# Mutating a nanobody against a bacterial effector-binding protein

The target is a transcriptional regulator, an effector-binding domain protein from *Fimbriimonas ginsengisoli*, and the sequence here may cover just one domain. The nanobody's site spans helices, strands and neighboring loops, mixing hydrophobic and acidic side chains.

Target sequence: MDLIERSTVRLGTIRRVGPYGSEISHLFERLGQIAGPAGLFAAPGVETMALYHDDPRTTATNELRSDAAVTVPAGVPMPDGLTEFTLPGGRYARYVHIGPYDGLGDAWKRFTSDWMPKSGHIARTNVPVVENYMNMPGSVPDDQLRTELYIPIE

Starting nanobody: QVQLVESGGGSVQPGESLRLSCQASGRIFAVMTMAWYRQAPGKQRELVARITISGITKYGDSAWGRFTISRDNTRNTVYLQMTSLNVEDTAVYYCNGIPVFYKKSDPSREYWGRGTQVTVSS

Predicted structure:
């Protein structure tokens, strides 16, 4: 784990309300049906991420908000069906997960329950945590997948 | 949930060209890494070409310089343009797709088409 500074990024999003992890693959399917034909995945510097807006320890399971998201370059109109969201720039704690997506749940648990409480950093409210997919299945073996987890900090 | 259907195979003479197509049913094509594999009789299945959702390509040794993979996300279709075909290219060609947002609870990890025969005969 380390600290990073992120620039503000403009995102196109599709949201689901309900238990985290459930149906996220379906949410990215819907995103892809819009973003793919719109050319967003081919844009230089593209980032593809999941956003998790709510703390499941304090928010009811049926109220949890999660987004599938892709960057939309400045000056590009937001495609119909995507909601614009500005992911704030600033300081983030980063956990780098190398391996299959099946390990992401444990990675988040270590990051949030073990590392963050001992780190001395304060998580920002009203900014989502981020699951940023740095490479994709099919392009590398699953044991080389890189997923970066971000917690916004003060 | 996803079917991959290949077309465009057939018989040709050495030196000729063919274009293979693979159309995906369902809604996840744009979030799949797509590939073409082939298998000749008595040989192992081998990668011919692969293309990511962002258009990054990789070619197997046998295909490099002669074949081109491309994708059209508006038609949910991946193509393999084959040129300068020779008898060693005779094989069944298979379309392959891997969803990029796969999870452990999702049984769909990899999709294969039924294949299309390409025969190059002198």
């Amino acid at each position: 784990m380390d600290l990073i500074e992120r620039s503000t990024v403009r995102l196109g999003t599709i949201r689901r309300v309900g238990p985290y992890g459930s149906e996220i693959s379906h949410l990215f399917e819907r995103l892809g049906q819009i973003a793919g034909p719109a050319g967003l995945f081919a844009a230089p510097g593209v980032e593809t991420m999941a956003l998790y807006h709510d703390d499941p320890r304090t928010t009811a399971t049926n109220e949890l908000r999660s987004d599938a998201a892709v960057t939309v370059p400045a000056g590009v109109p937001m495609p119909d069906g995507l909601t614009e969201f500005t992911l704030p720039g600033g300081r983030y704690a980063r956990y780098v997960h190398i391996g299959p997506y099946d390990g992401l749940g444990d990675a988040w648990k270590r990051f949030t329950s073990d590392w963050m409480p001992k780190s001395g950093h304060i998580a920002r409210t009203n900014v989502p945590v981020v699951e940023n997919y740095m490479n994709m299945p099919g392009s590398v073996p699953d044991d080389q997948l890189r997923t970066e987890l971000y917690i916004p900090i003060e | 949930q996803v079917q991959l259907v290949e077309s465009g195979g057939g018989s040709v003479q050495p030196g000729e060209s063919l274009r293979l197509s693979c159309q995906a049913s369902g809604r996840i094509f744009a979030v799949m890494t797509m590939a073409w594999y082939r298998q000749a009789p008595g040989k192992q299945r081998e990668l011919v070409a692969r293309i990511t959702i962002s258009g990054i390509t990789k070619y197997g040794d046998s295909a490099w310089g002669r074949f081109t993979i491309s994708r059209d996300n508006t038609r949910n279709t991946v193509y393999l343009q084959m040129t300068s075909l020779n008898v060693e290219d005779t094989a069944v060609y298979y379309c392959n797709g891997i969803p990029v947002f796969y999870k452990k609870s999702d049984p769909s990890r990899e999709y294969w088409g039924r294949g299309t025969q390409v025969t190059v005969s002198s």

Residues are numbered sequentially along each chain, not by an antibody scheme. All structures and outcomes here are computed predictions, untested by experiment. Each mutant is made from and compared with the current lead, initially the starting nanobody.

## S54F

Q: What happens when phenylalanine replaces serine 54 in CDR2?

A: The mutant ranks higher and becomes the current lead. Serine only grazes target F41 and A42, whereas the ring rests against target F41, V46, T48 and M136. Target M136 also gains contact with binder I53 and loses it with binder F101. Covering this largely hydrophobic patch probably explains the gain.

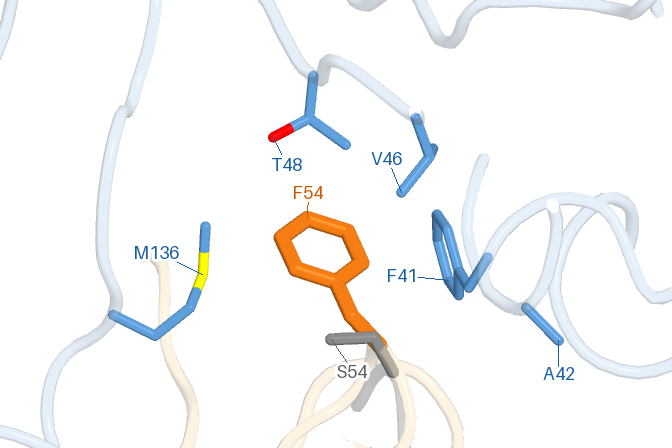
S54F, with the old side chain in gray, the new one in orange, and target F41, A42, V46, T48 and M136 in blue. These views use one predicted model apiece and draw its polar contacts as dashes; only those that persist from model to model count as bonds in the text.

## P99H

Q: How does histidine fare in place of proline 99 in CDR3?

A: It ranks far better and is carried forward. Proline scarcely reaches target P137, while histidine lies against target E29 and hydrogen-bonds to it. Elsewhere, binder S105 gains a backbone hydrogen bond to target D102. A snug donor beside the E29 carboxylate plausibly helps, as may removing proline's backbone constraint.

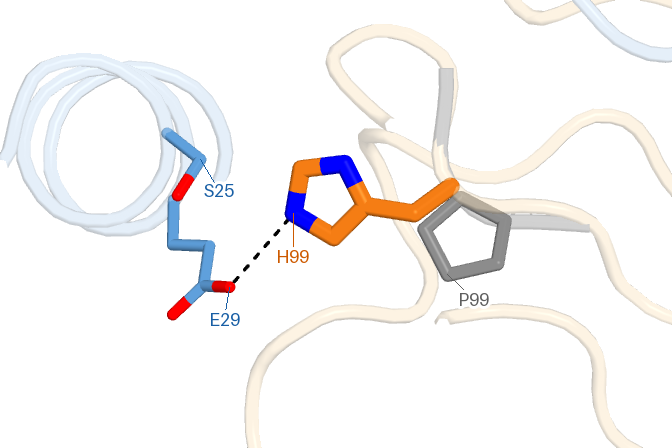
P99H beside target S25 and E29.

## A30W

Q: What does tryptophan do in place of alanine 30 in CDR1?

A: It is predicted to be very harmful, so alanine stays. Alanine sits against target G32. Tryptophan extends to target G36 and P37, which lose their contacts with the binder's framework at N73 and T74. The bulky ring may wedge the framework away, a cost that new CDR3 contacts apparently cannot offset.

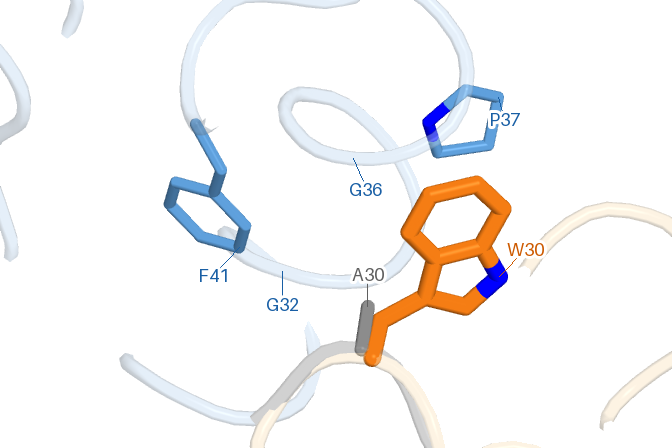
A30W with target G32, G36, P37 and F41.

## V31L

Q: What if valine 31 in CDR1 becomes leucine?

A: The mutant ranks far lower and is dropped. Valine touches target E29, and leucine adds target F28, G32 and F41. However, binder I53 loses target F41, and binder N73 loses target P37. Leucine's shape may unsettle its neighbors, so extra contacts need not mean a better fit.

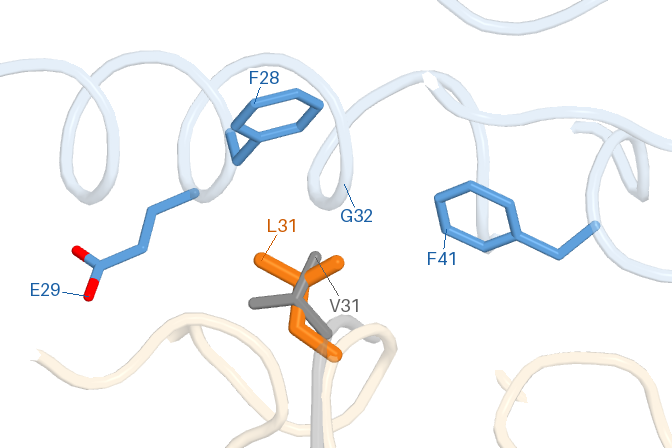
V31L among target F28, E29, G32 and F41.

## V31S

Q: And what about serine at the same position?

A: By the model, this mutant is much less likely to bind, and valine remains. The complex cannot be placed reliably, leaving no contacts to interpret. Perhaps small, polar serine lacks the surface that valine lays against target E29.

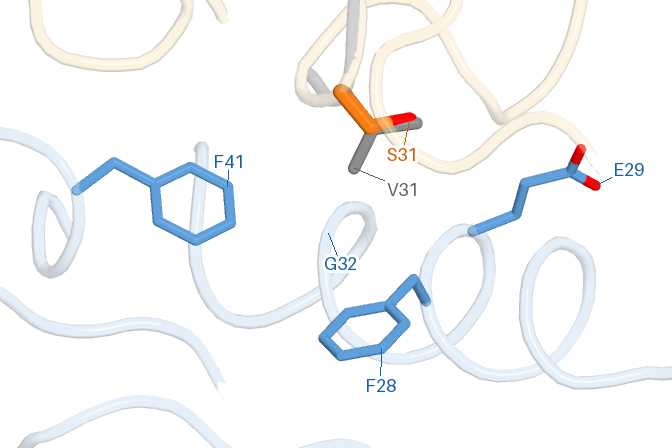
V31S laid onto the current lead's pose, with target F28, E29, G32 and F41.

## I98H

Q: How does histidine compare with isoleucine 98 in CDR3?

A: It ranks worse and is not kept. Both residues lie against target P137 and G138, so the local contacts explain little, although binder S105 loses its backbone hydrogen bond to target D102. An aliphatic side chain may suit the target's proline better.

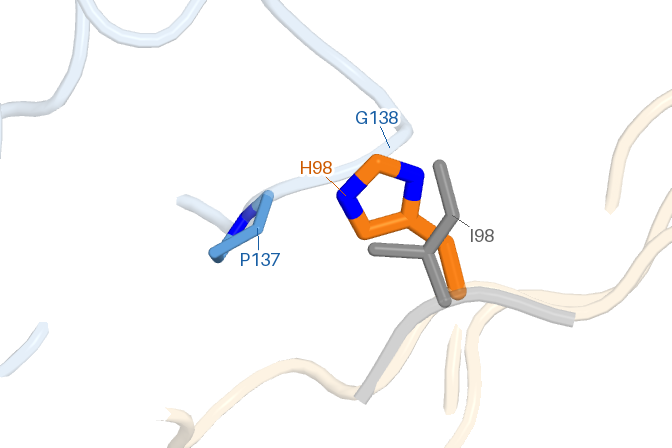
I98H next to target P137 and G138.

## Y102R

Q: What follows from exchanging tyrosine 102 in CDR3 for arginine?

A: The mutant is expected to be a stronger binder and becomes the current lead. Tyrosine only brushes target Y101, but arginine forms a salt bridge with target E29. Binder K103 and K104 pick up target D102 and D142, respectively, while binder S105 loses its backbone hydrogen bond. Positive charge likely suits this acidic region.

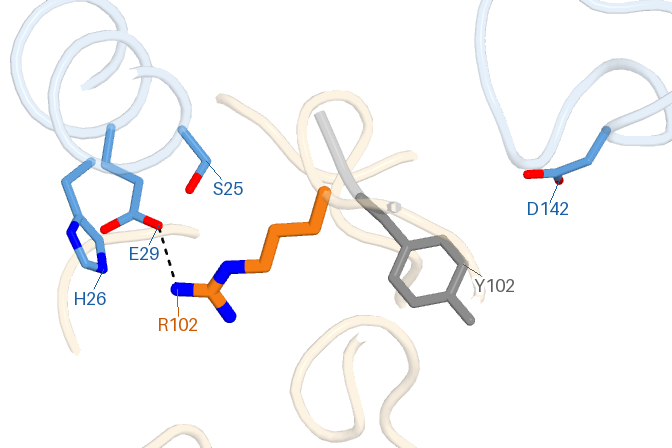
Y102R with target S25, H26, E29 and D142.

## I53E

Q: What is the effect of glutamate in place of isoleucine 53 in CDR2?

A: The design ranks far worse, so isoleucine stays. Isoleucine contacts target F41 and M136, while glutamate keeps only M136. Binder T52 also loses target M136, and binder F101 loses target T48. Placing a carboxylate against a hydrophobic patch is probably costly, because it must shed water.

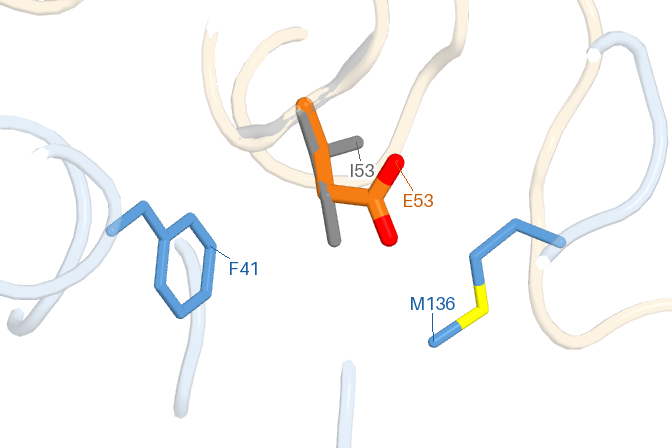
I53E beside target F41 and M136.

## V31I

Q: How does isoleucine do in place of valine 31 in CDR1?

A: It is predicted to be harmless but no better, and the current lead keeps valine. Isoleucine retains target E29 and reaches target F41, which binder I53 gives up. Unlike leucine and serine, valine and isoleucine branch at the beta carbon, suggesting that this shape matters here.

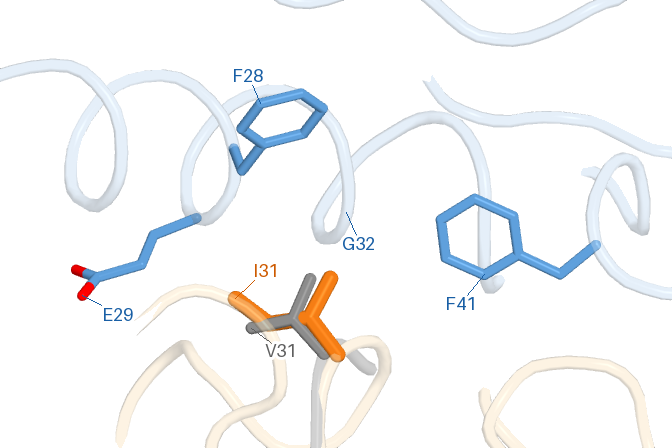
V31I among target F28, E29, G32 and F41.

## K103H

Q: What happens when lysine 103 in CDR3 becomes histidine?

A: A much weaker binder is expected, and lysine is retained. Lysine rests against target D102. Histidine instead contacts target G21 and I24, hydrogen-bonding to the G21 backbone. Binder R102 switches its salt bridge from target E29 to D142, binder R109 takes over E29, and binder K104 loses D142. This reshuffling, or the lost positive charge, may outweigh the new bond.

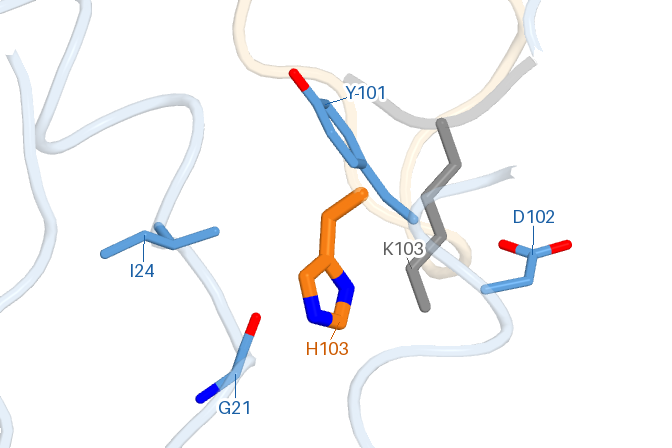
K103H with target G21, I24, Y101 and D102.

## F101V

Q: What does valine do in place of phenylalanine 101 in CDR3?

A: The mutant ranks lower and is set aside. Phenylalanine spans target S25, F28, T48 and Y133. Valine keeps the helical S25 and F28 but seems too short to reach T48 and Y133 on the strands.

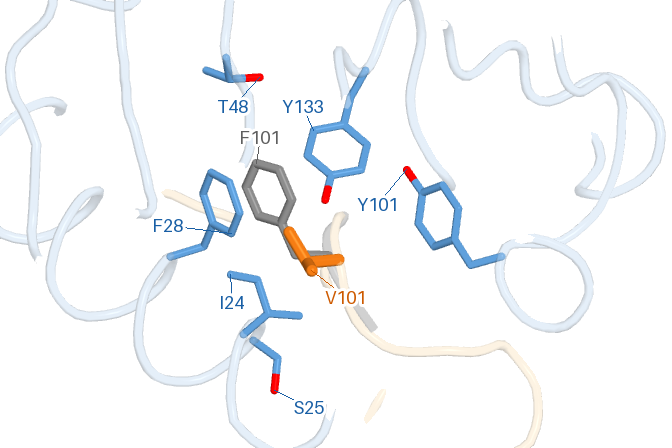
F101V with target I24, S25, F28, T48, Y101 and Y133.

## F54L

Q: How does leucine compare with phenylalanine 54 in CDR2?

A: The mutation is predicted to be harmful, so phenylalanine stays. Leucine still meets target F41, V46 and M136, but both it and binder F101 lose target T48. Hydrophobicity alone appears insufficient, and a broad ring probably covers the patch better.

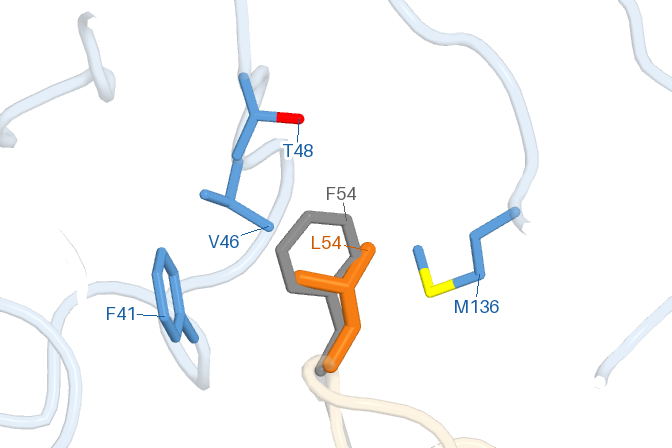
F54L beside target F41, V46, T48 and M136.

## R27K

Q: What if lysine replaces arginine 27 in CDR1?

A: The ranking is about the same, and arginine stays. Either residue leans on target Q33 and makes a backbone hydrogen bond to it. That bond does not need arginine's guanidinium group, which may explain the tolerance.

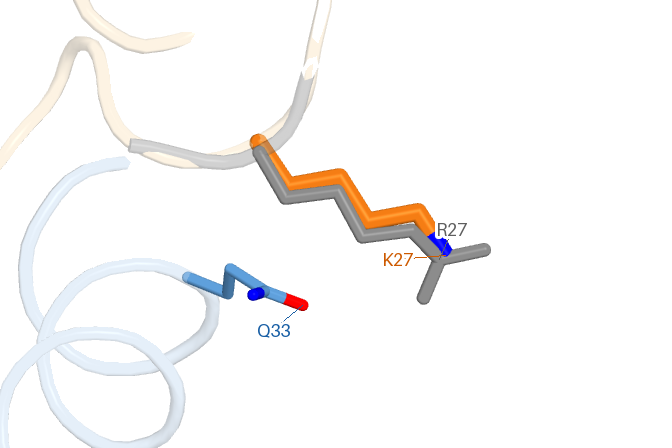
R27K next to target Q33.

## F54Y

Q: What comes of changing phenylalanine 54 in CDR2 to tyrosine?

A: The mutant ranks about level with the current lead, which is unchanged. Tyrosine preserves the contacts with target F41, V46, T48 and M136, and adds hydrogen bonds to the backbone and side chain of T48. These may only repay the cost of taking its hydroxyl out of water.

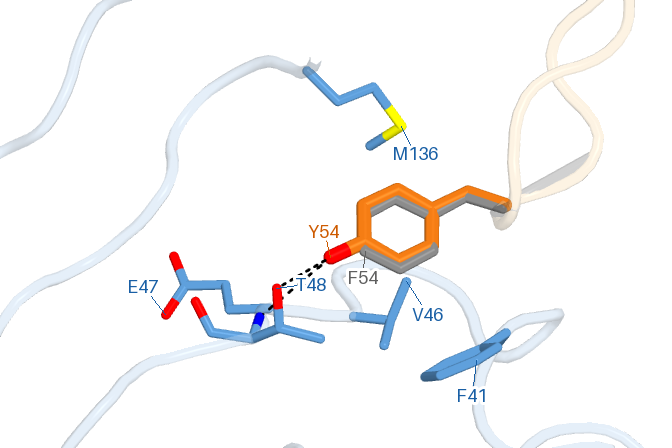
F54Y with target F41, V46, E47, T48 and M136.

## F101G

Q: How does glycine fare in place of phenylalanine 101 in CDR3?

A: It ranks far lower and is discarded. Contacts with target F28, T48 and Y133 vanish, leaving a glancing touch on target S25. Binder V100 also loses its backbone hydrogen bond to target Y101. The drop exceeds valine's, consistent with a need for bulk here, though glycine may also loosen the loop.

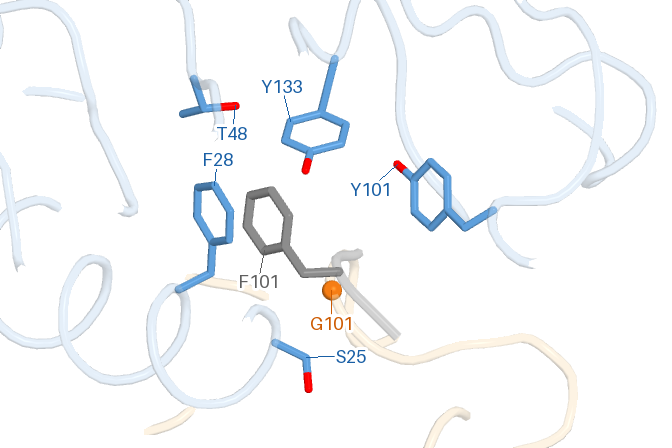
F101G with target S25, F28, T48, Y101 and Y133.

## H99N

Q: What happens when asparagine replaces histidine 99 in CDR3?

A: Binding becomes much less likely, by the model, so histidine stays. Asparagine still hydrogen-bonds to target E29 but no longer nestles against it. Binder N73 loses target P37, and binder F101 loses target T48. The ring's fit seems to matter beyond donating a hydrogen bond or replacing proline.

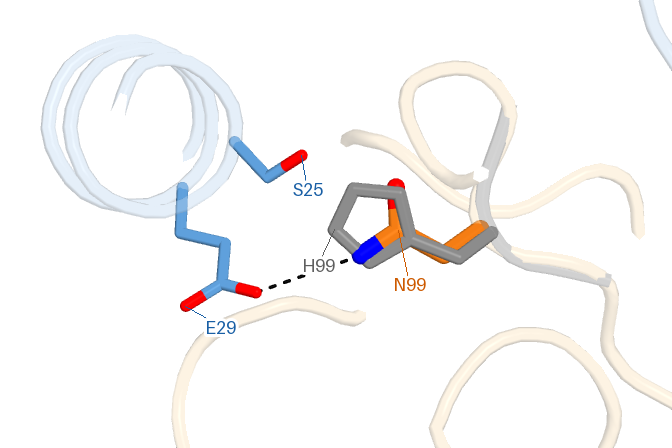
H99N beside target S25 and E29.

## What this target wants from a binder

The best design carries S54F+P99H+Y102R and ranks far higher than the starting nanobody, with a confidently predicted interface.

Final sequence: QVQLVESGGGSVQPGESLRLSCQASGRIFAVMTMAWYRQAPGKQRELVARITIFGITKYGDSAWGRFTISRDNTRNTVYLQMTSLNVEDTAVYYCNGIHVFRKKSDPSREYWGRGTQVTVSS

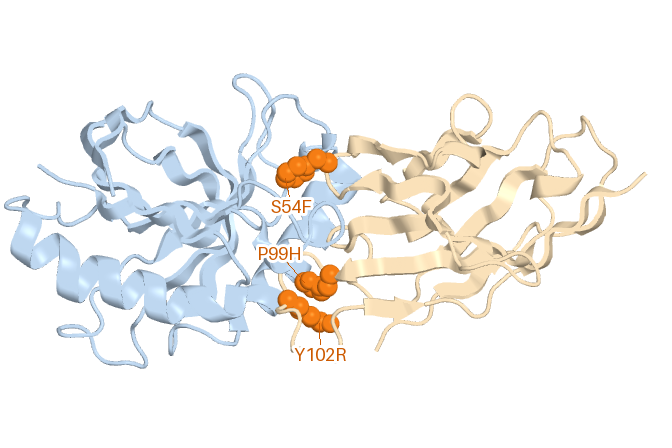
The whole final complex, with the target in pale blue, the binder in pale orange and the side chains that differ from the start as orange spheres.

The predictions favor aromatic rings on the target's hydrophobic surface: phenylalanine or tyrosine at binder position 54, over target F41, V46, T48 and M136, and phenylalanine at binder position 101, reaching target F28, T48 and Y133. Isoleucines at binder positions 53 and 98 support these contacts.

On the acidic side, they favor binder H99 and R102 against target E29, and binder K103 beside target D102. In CDR1, position 31 suits valine or isoleucine, position 30 suits small alanine, and position 27 accepts arginine or lysine.

The binder changes to avoid, by the model, are smaller side chains at 54, 99 or 101, negative charge at 53, tryptophan at 30, leucine or serine at 31, and histidine at 98 or 103. Any new contact should be weighed against what its neighbors give up.